# Substitutions in a minibinder against a Methylorubrum synthase

The target is a putative (5-formylfuran-3-yl)methyl phosphate synthase from Methylorubrum extorquens.

Target sequence: MSDIVSISSARPRLLVSVRGPDEALTALRAGADLIDAKDPERGALGALPPETVRAIVAGVGGRAVTSAVAGDGTGREIAAAIATIAATGVDFIKIAVGGADDAALAEAAAQAPGRVIGVLFAEDDVAEDGPARLAAAGFVGAMIDTRGKSGTTLTSLMAAPQLAAFVAGCRTHGLMSGLAGSLGLGDIPVLARLDPDYLGFRGGLCRASDRRQALDGARVAQAVEAMRAGPRADAA

The starting binder, a helical protein of 105 residues: SDGDVASLIDLIAELMDEAADLVRSGNPEEATRLIELIQFVIEYADFLAERGDPELAEFLKEYIDWARELLTALQDALSGDPEKLDEARDKLEQAKERAEQLMSQ

Backbone model:
Amino acid sequence: MSDIVSISSARPRLLVSVRGPDEALTALRAGADLIDAKDPERGALGALPPETVRAIVAGVGGRAVTSAVAGDGTGREIAAAIATIAATGVDFIKIAVGGADDAALAEAAAQAPGRVIGVLFAEDDVAEDGPARLAAAGFVGAMIDTRGKSGTTLTSLMAAPQLAAFVAGCRTHGLMSGLAGSLGLGDIPVLARLDPDYLGFRGGLCRASDRRQALDGARVAQAVEAMRAGPRADAA
Amino acid sequence: SDGDVASLIDLIAELMDEAADLVRSGNPEEATRLIELIQFVIEYADFLAERGDPELAEFLKEYIDWARELLTALQDALSGDPEKLDEARDKLEQAKERAEQLMSQ
Repeated sequence: MSDIVSISSARPRLLVSVRGPDEALTALRAGADLIDAKDPERGALGALPPETVRAIVAGVGGRAVTSAVAGDGTGREIAAAIATIAATGVDFIKIAVGGADDAALAEAAAQAPGRVIGVLFAEDDVAEDGPARLAAAGFVGAMIDTRGKSGTTLTSLMAAPQLAAFVAGCRTHGLMSGLAGSLGLGDIPVLARLDPDYLGFRGGLCRASDRRQALDGARVAQAVEAMRAGPRADAA
Repeated sequence: SDGDVASLIDLIAELMDEAADLVRSGNPEEATRLIELIQFVIEYADFLAERGDPELAEFLKEYIDWARELLTALQDALSGDPEKLDEARDKLEQAKERAEQLMSQ
């Protein structure tokens, strides 16, 4: 059901990270394109319990694309985590890929063929060949996120040419591309010009702009409107 | 394209005004974050200028130089010297007016 998204046809699409089914419904009703299951209390890439992910998937009911974090383990641990999250019915599964060799990447992707997205952290000096390596390993997508969540943003860590090269690399190798990392509404018109497939949010769409507070549906709707306006301020 | 240049210039001007308002209203953390975003946008404009029409590149370079001066003035205002902010905004507005005249040809 990879084509069940979307009321919005604008690129990029809006990914909203949620911590449970109530927030998933909030994001869905406000028009988010991708509903991402992630625990804001467990670091940069925290996995939710599988039963919570299942509740999110059931609540969304096929009305939007879903994803969930499986984590950052290695070897058999990450393989088991991917299989567990895959069984919840999410469309895509996200894992951190820093430090993994090509064989480890291929093994991870094989746990859920065509459904695994590799997360690269801006703090880790994203390699130019990252997209090529992930594509060769069988990943469906790649994204950049930030490890730190206390004020350091994607655009403060990586220059525009680096982000543009990442998105272009994903496109060249047939990967879905995502950009995230403490993004706020003001980032949308800027980052949309790089033409990623999606922009990922949580903290900027929560009350008080605090990722540990509840998701604010009005802020999600504002982000949806900003995405529909595209990279330019002019009316269509 | 010229339309992309116009919207980018408008974006930079909008972000600069927002940052100035945050500085004056005593929101230094938000102002600092916005200043970092403005720096990113200026670098993006530089990137586009290097790959675009030579006339567009020349124009963007002049505007970018004044945008960088205003960014410095915003940082100075955060440290307690807002006097430079008004002068820098005036110079950037003059550069924007030249841009609008050129693009309206």

The site is mostly helical and includes target residues Thr155 to Ala165 and Gly186 to Leu194, where nonpolar side chains lie beside the charged Asp187 and Arg193. All structures and binding effects described here are computed, not measured in a laboratory. Each design is made from the current lead, the best sequence up to that point, and compared with it.

## E43I

Glu43, on binder helix 2, only grazes target Ala159. With the starting binder as the baseline, E43I lowers predicted affinity. The variant has no reliably modelled binding arrangement, and so marginal an original contact does not explain the loss. Glu43 stays.

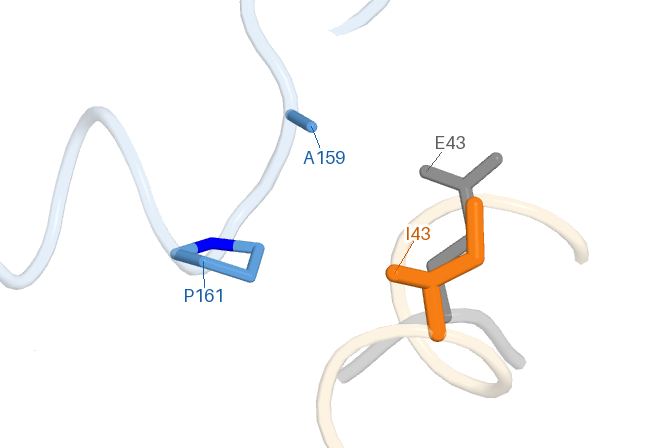
E43I near target Ala159 and Pro161, with the old side chain in gray, the new one in orange and target residues in blue. Throughout, dashed lines are the polar contacts of just the one model drawn; the text follows the consensus of the predictions, so the two can differ.

## V41F

Val41, also on binder helix 2, rests against target Val190. V41F gives a worse binder in the prediction and is set aside. The complex cannot be placed with confidence; a rigid aromatic ring may be too bulky for this position.

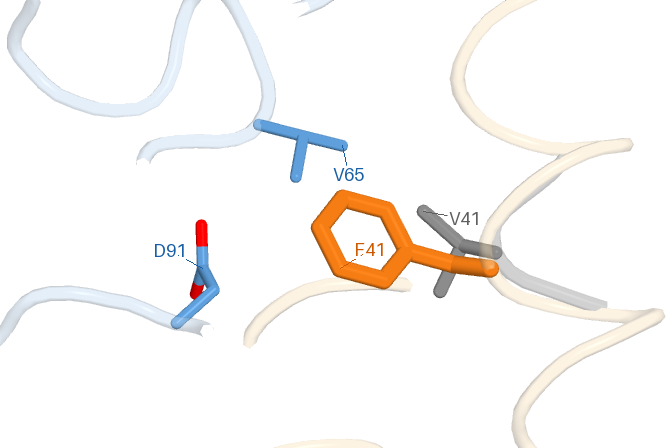
V41F with target Val65 and Asp91, the old binder overlaid on the new pose.

## V41L

Here leucine replaces the same binder valine beside target Val190. The V41L variant shows better predicted binding and becomes the current lead. Leu41 keeps the same partner, so the gain plausibly comes from a longer, flexible aliphatic side chain filling the space more snugly.

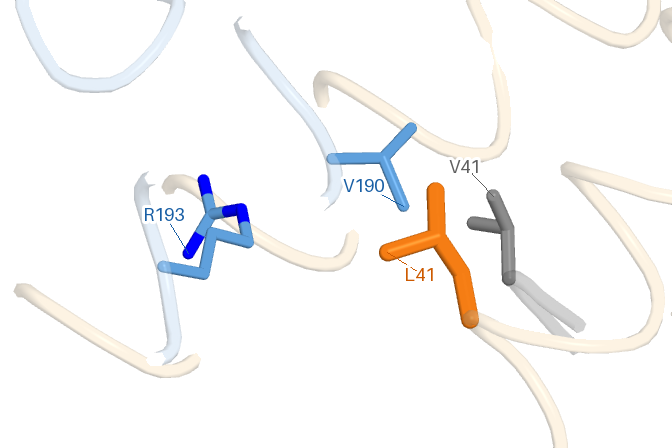
V41L beside target Val190 and Arg193.

## G3D/L11V

On binder helix 1, Gly3 makes no lasting contact, while Leu11 lies against target Pro189 and Arg232. Relative to the current lead, G3D/L11V lowers computed affinity, and neither substitution is kept. No dependable pose emerges. Valine may be too short to reach leucine's partners, although its effect cannot be separated from that of the aspartate.

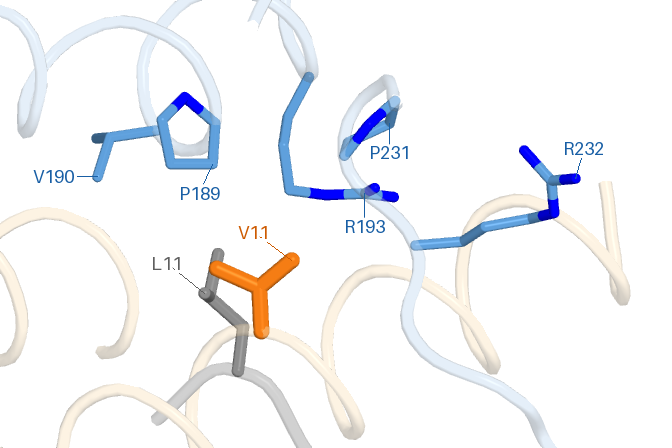
L11V among target Pro189, Val190, Arg193, Pro231 and Arg232.

## L41E

This design puts an acid in place of binder Leu41, which covers target Val190. The result is a worse predicted binder, so leucine remains. Glu41 still touches Val190 and forms a salt bridge with target Arg193. Elsewhere, binder Leu11 gains contact with Val190, and binder Glu14 loses its salt bridge to target Arg232. The new ion pair probably does not repay the cost of holding a carboxylate against a nonpolar surface.

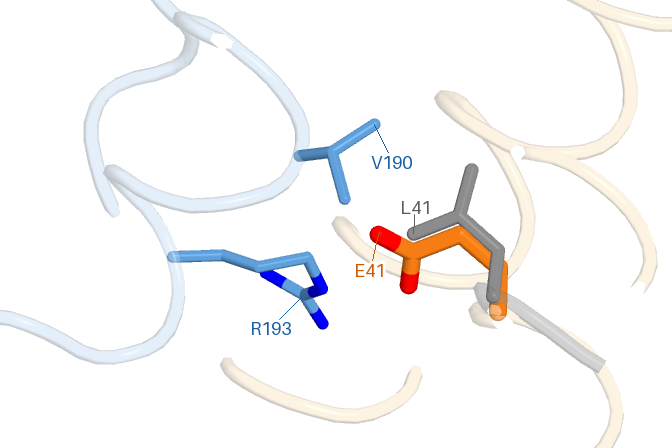
L41E beside target Val190 and Arg193.

## G3D/F40H

Binder Gly3 has no steady partner, whereas Phe40, on helix 2, nestles among target Thr155, Ala159, Ala160, Leu163, Val190, Leu191 and Leu194. The G3D/F40H variant shows far poorer predicted binding and is dropped. Its placement on the target is uncertain. A smaller, polar imidazole would be expected to suit this hydrophobic patch badly, but the design does not isolate that substitution.

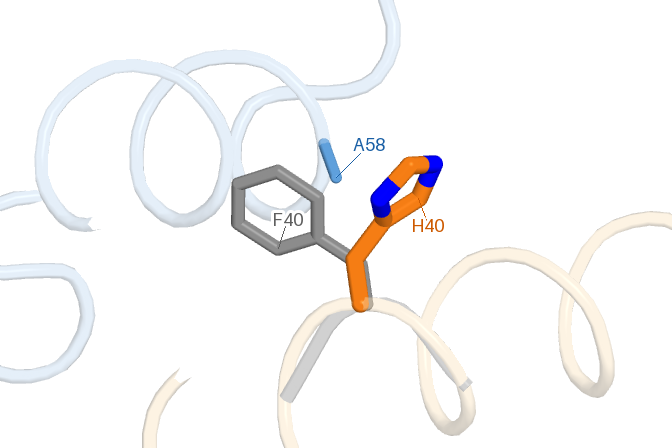
F40H with target Ala58, the old binder overlaid on the new pose.

## G3E/F47W

Glutamate replaces the binder's unengaged Gly3, and tryptophan replaces Phe47, which meets target Pro161 from helix 2. Against the current lead, G3E/F47W raises predicted affinity, and both substitutions are carried forward. Trp47 spans target Pro161 and Ala164, while Glu3 merely brushes target Arg232, whose salt bridge with binder Glu14 is lost. Wider coverage by the indole is a plausible contribution, though the gain belongs to the pair.

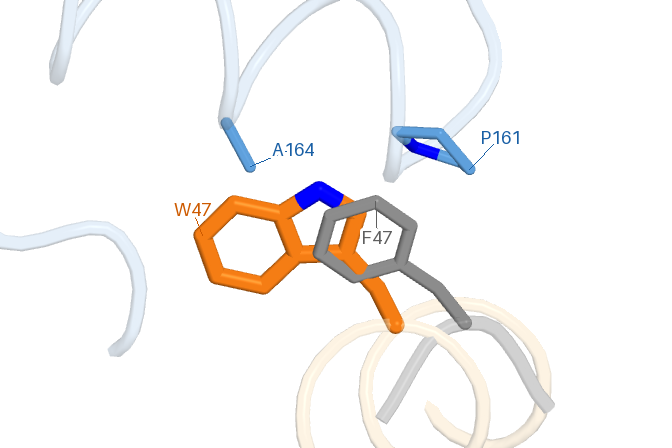
F47W beside target Pro161 and Ala164.

## F40L

Binder Phe40 still sits in the patch that includes target Leu163, Val190, Leu191 and Leu194. F40L yields a far worse binder by computation, and phenylalanine is retained. No convincing complex is found. Since leucine is also nonpolar, hydrophobicity alone appears insufficient: the size and flat face of the ring probably matter.

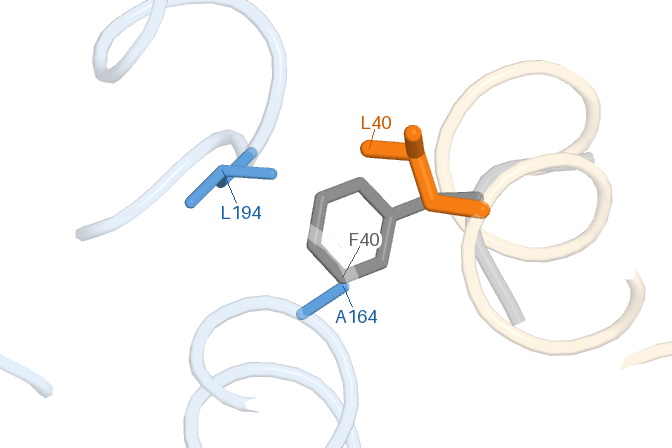
F40L with target Ala164 and Leu194, the old binder overlaid on the new pose.

## L37E/W47F

On binder helix 2, Leu37 touches target Thr155 and Val190, and Trp47 covers target Pro161 and Ala164. The L37E/W47F variant shows much poorer modelled binding, leaving the current lead in place. Its contacts cannot be assigned reliably. Glutamate would bring charge to a nonpolar contact near target Asp187, and phenylalanine would offer less surface, so both may contribute.

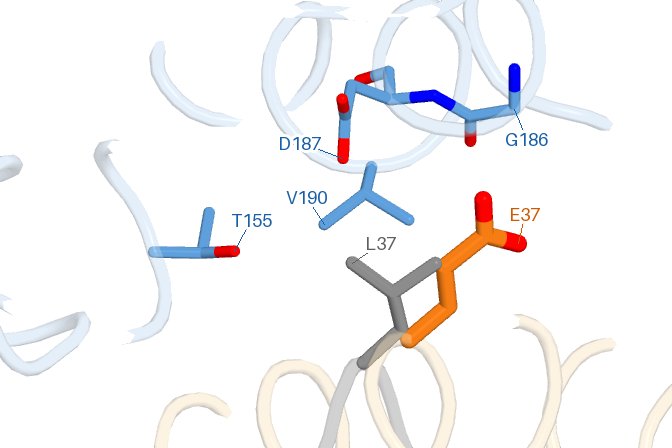
L37E near target Thr155, Gly186, Asp187 and Val190.

## Y44H/W47F

Tyr44, on binder helix 2, lies against target Arg193 and Leu194 and hydrogen-bonds to the Arg193 backbone; one turn along, Trp47 meets target Pro161 and Ala164. Compared with the current lead, Y44H/W47F sharply lowers predicted affinity and is discarded. The binding geometry is unresolved. Shrinking neighbouring rings together may sacrifice both packing and the hydrogen bond.

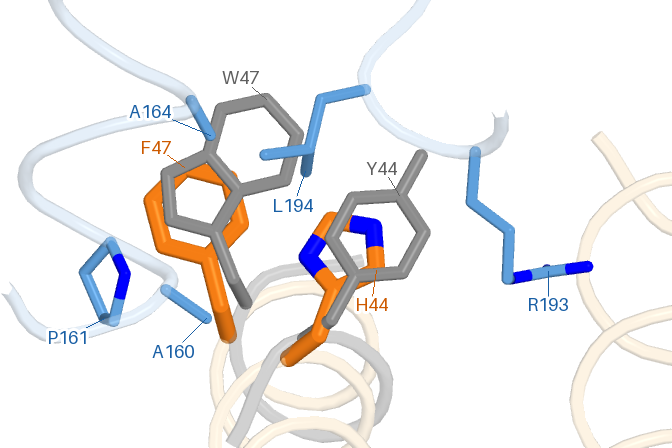
Y44H/W47F with target Ala160, Pro161, Ala164, Arg193 and Leu194.

## S7Y/M103K

Ser7, on binder helix 1, hydrogen-bonds to target Arg193, while Met103, on helix 4, has no persistent target contact. S7Y/M103K makes a better predicted binder and becomes the current lead. Tyr7 trades the hydrogen bond for packing against target Arg193 and Gly230, and Lys103 remains unengaged. The added aromatic surface could explain the gain, but neither substitution is tested alone.

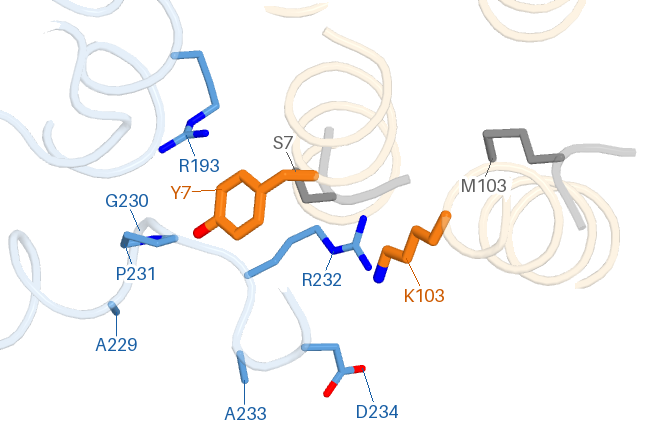
S7Y/M103K, with target Arg193 and Ala229 through Asp234.

## L8D

Leu8, on binder helix 1, has only a glancing contact with target Arg193. The L8D variant shows poorer predicted binding and is not adopted. Binder Asp8 and Asp4 both form salt bridges with Arg193, which loses its contact with binder Leu11. Binder Arg33 also reaches target Thr153, and binder Glu43 hydrogen-bonds to the backbone of target Ala160. These additions apparently fail to offset lost nonpolar packing, perhaps including packing within the binder.

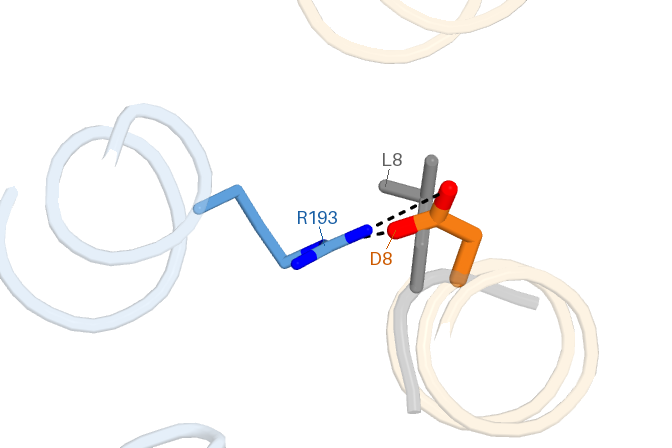
L8D beside target Arg193.

## Y44W

Binder Tyr44 now contacts target Ala164, Arg193 and Leu194 and keeps its hydrogen bond to the Arg193 backbone. With the current lead as the baseline, Y44W lowers expected affinity, so tyrosine stays. Trp44 meets target Ala160, Arg193 and Leu194 without that bond, and the binder shifts. Helix 1 gains polar contacts with target Pro189 and Arg193, but binder Leu11 leaves Arg193, and binder Phe40 loses target Leu191 and Leu194. The larger ring seems to pry neighbouring contacts apart.

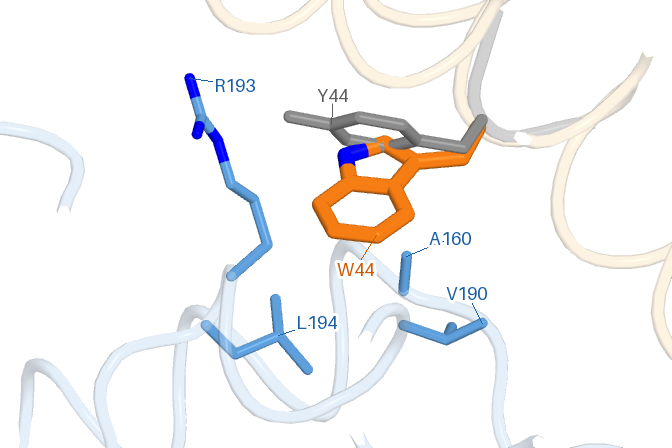
Y44W with target Ala160, Val190, Arg193 and Leu194, the old binder overlaid on the new pose.

## E3W/L11Q

In the current lead, Glu3 has no stable partner, and Leu11 rests on target Pro189 and Arg193. E3W/L11Q gives a far worse predicted binder and is rejected. Trp3 reaches target Ile4 and Ala235, while Gln11 touches Arg193 and hydrogen-bonds to the Pro189 backbone. Binder Asp4 and Tyr7 add hydrogen bonds to target Arg193 and Asp234, respectively. These added contacts do not explain the decline, though losing a hydrophobic side chain at position 11 may play a part.

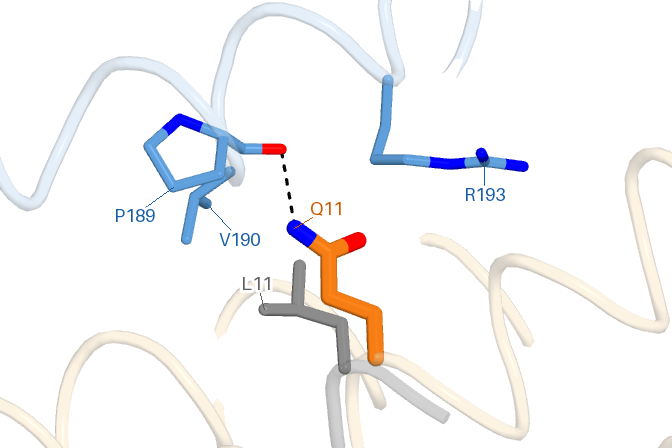
L11Q near target Pro189, Val190 and Arg193.

## G3E/S7Y/V41L/F47W/M103K

The best design overall combines these substitutions. It is predicted to bind far better than the starting binder, with moderate confidence in the modelled interface.

Its sequence: SDEDVAYLIDLIAELMDEAADLVRSGNPEEATRLIELIQFLIEYADWLAERGDPELAEFLKEYIDWARELLTALQDALSGDPEKLDEARDKLEQAKERAEQLKSQ

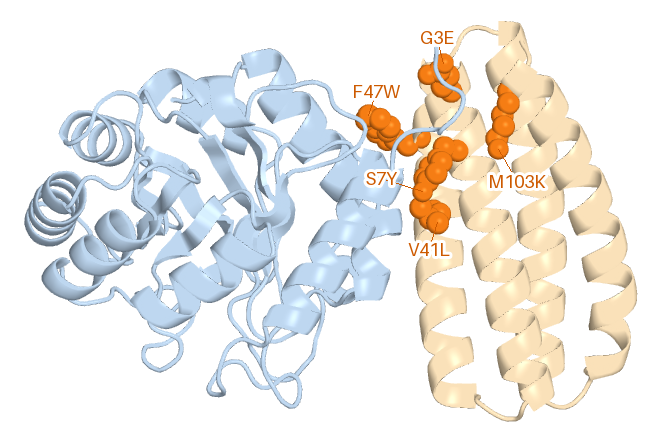
The whole complex, with the target in pale blue, the binder in pale orange and the G3E/S7Y/V41L/F47W/M103K side chains as orange spheres.

## What the target wants from a binder

The predictions favor a nonpolar face on binder helix 2, centred on Phe40 among target Leu163, Val190, Leu191 and Leu194. Leucines at positions 37 and 41 cover Val190, and at 41 leucine outranks valine, phenylalanine and glutamate. Position 44 prefers tyrosine, which combines packing with a hydrogen bond to the backbone of target Arg193. Paired substitutions give less direct support to binder Trp47 over target Pro161 and Ala164, and to binder Tyr7 and Leu11 around Arg193.

The same predictions argue against smaller side chains at binder position 40, acids in place of Leu8 or Leu41, oversized rings at 41 or 44, and isoleucine at 43. More tentatively, they disfavor short or polar residues at 11 and charge at 37. On this surface, they favor well-fitted nonpolar packing over extra salt bridges and hydrogen bonds gained at its expense.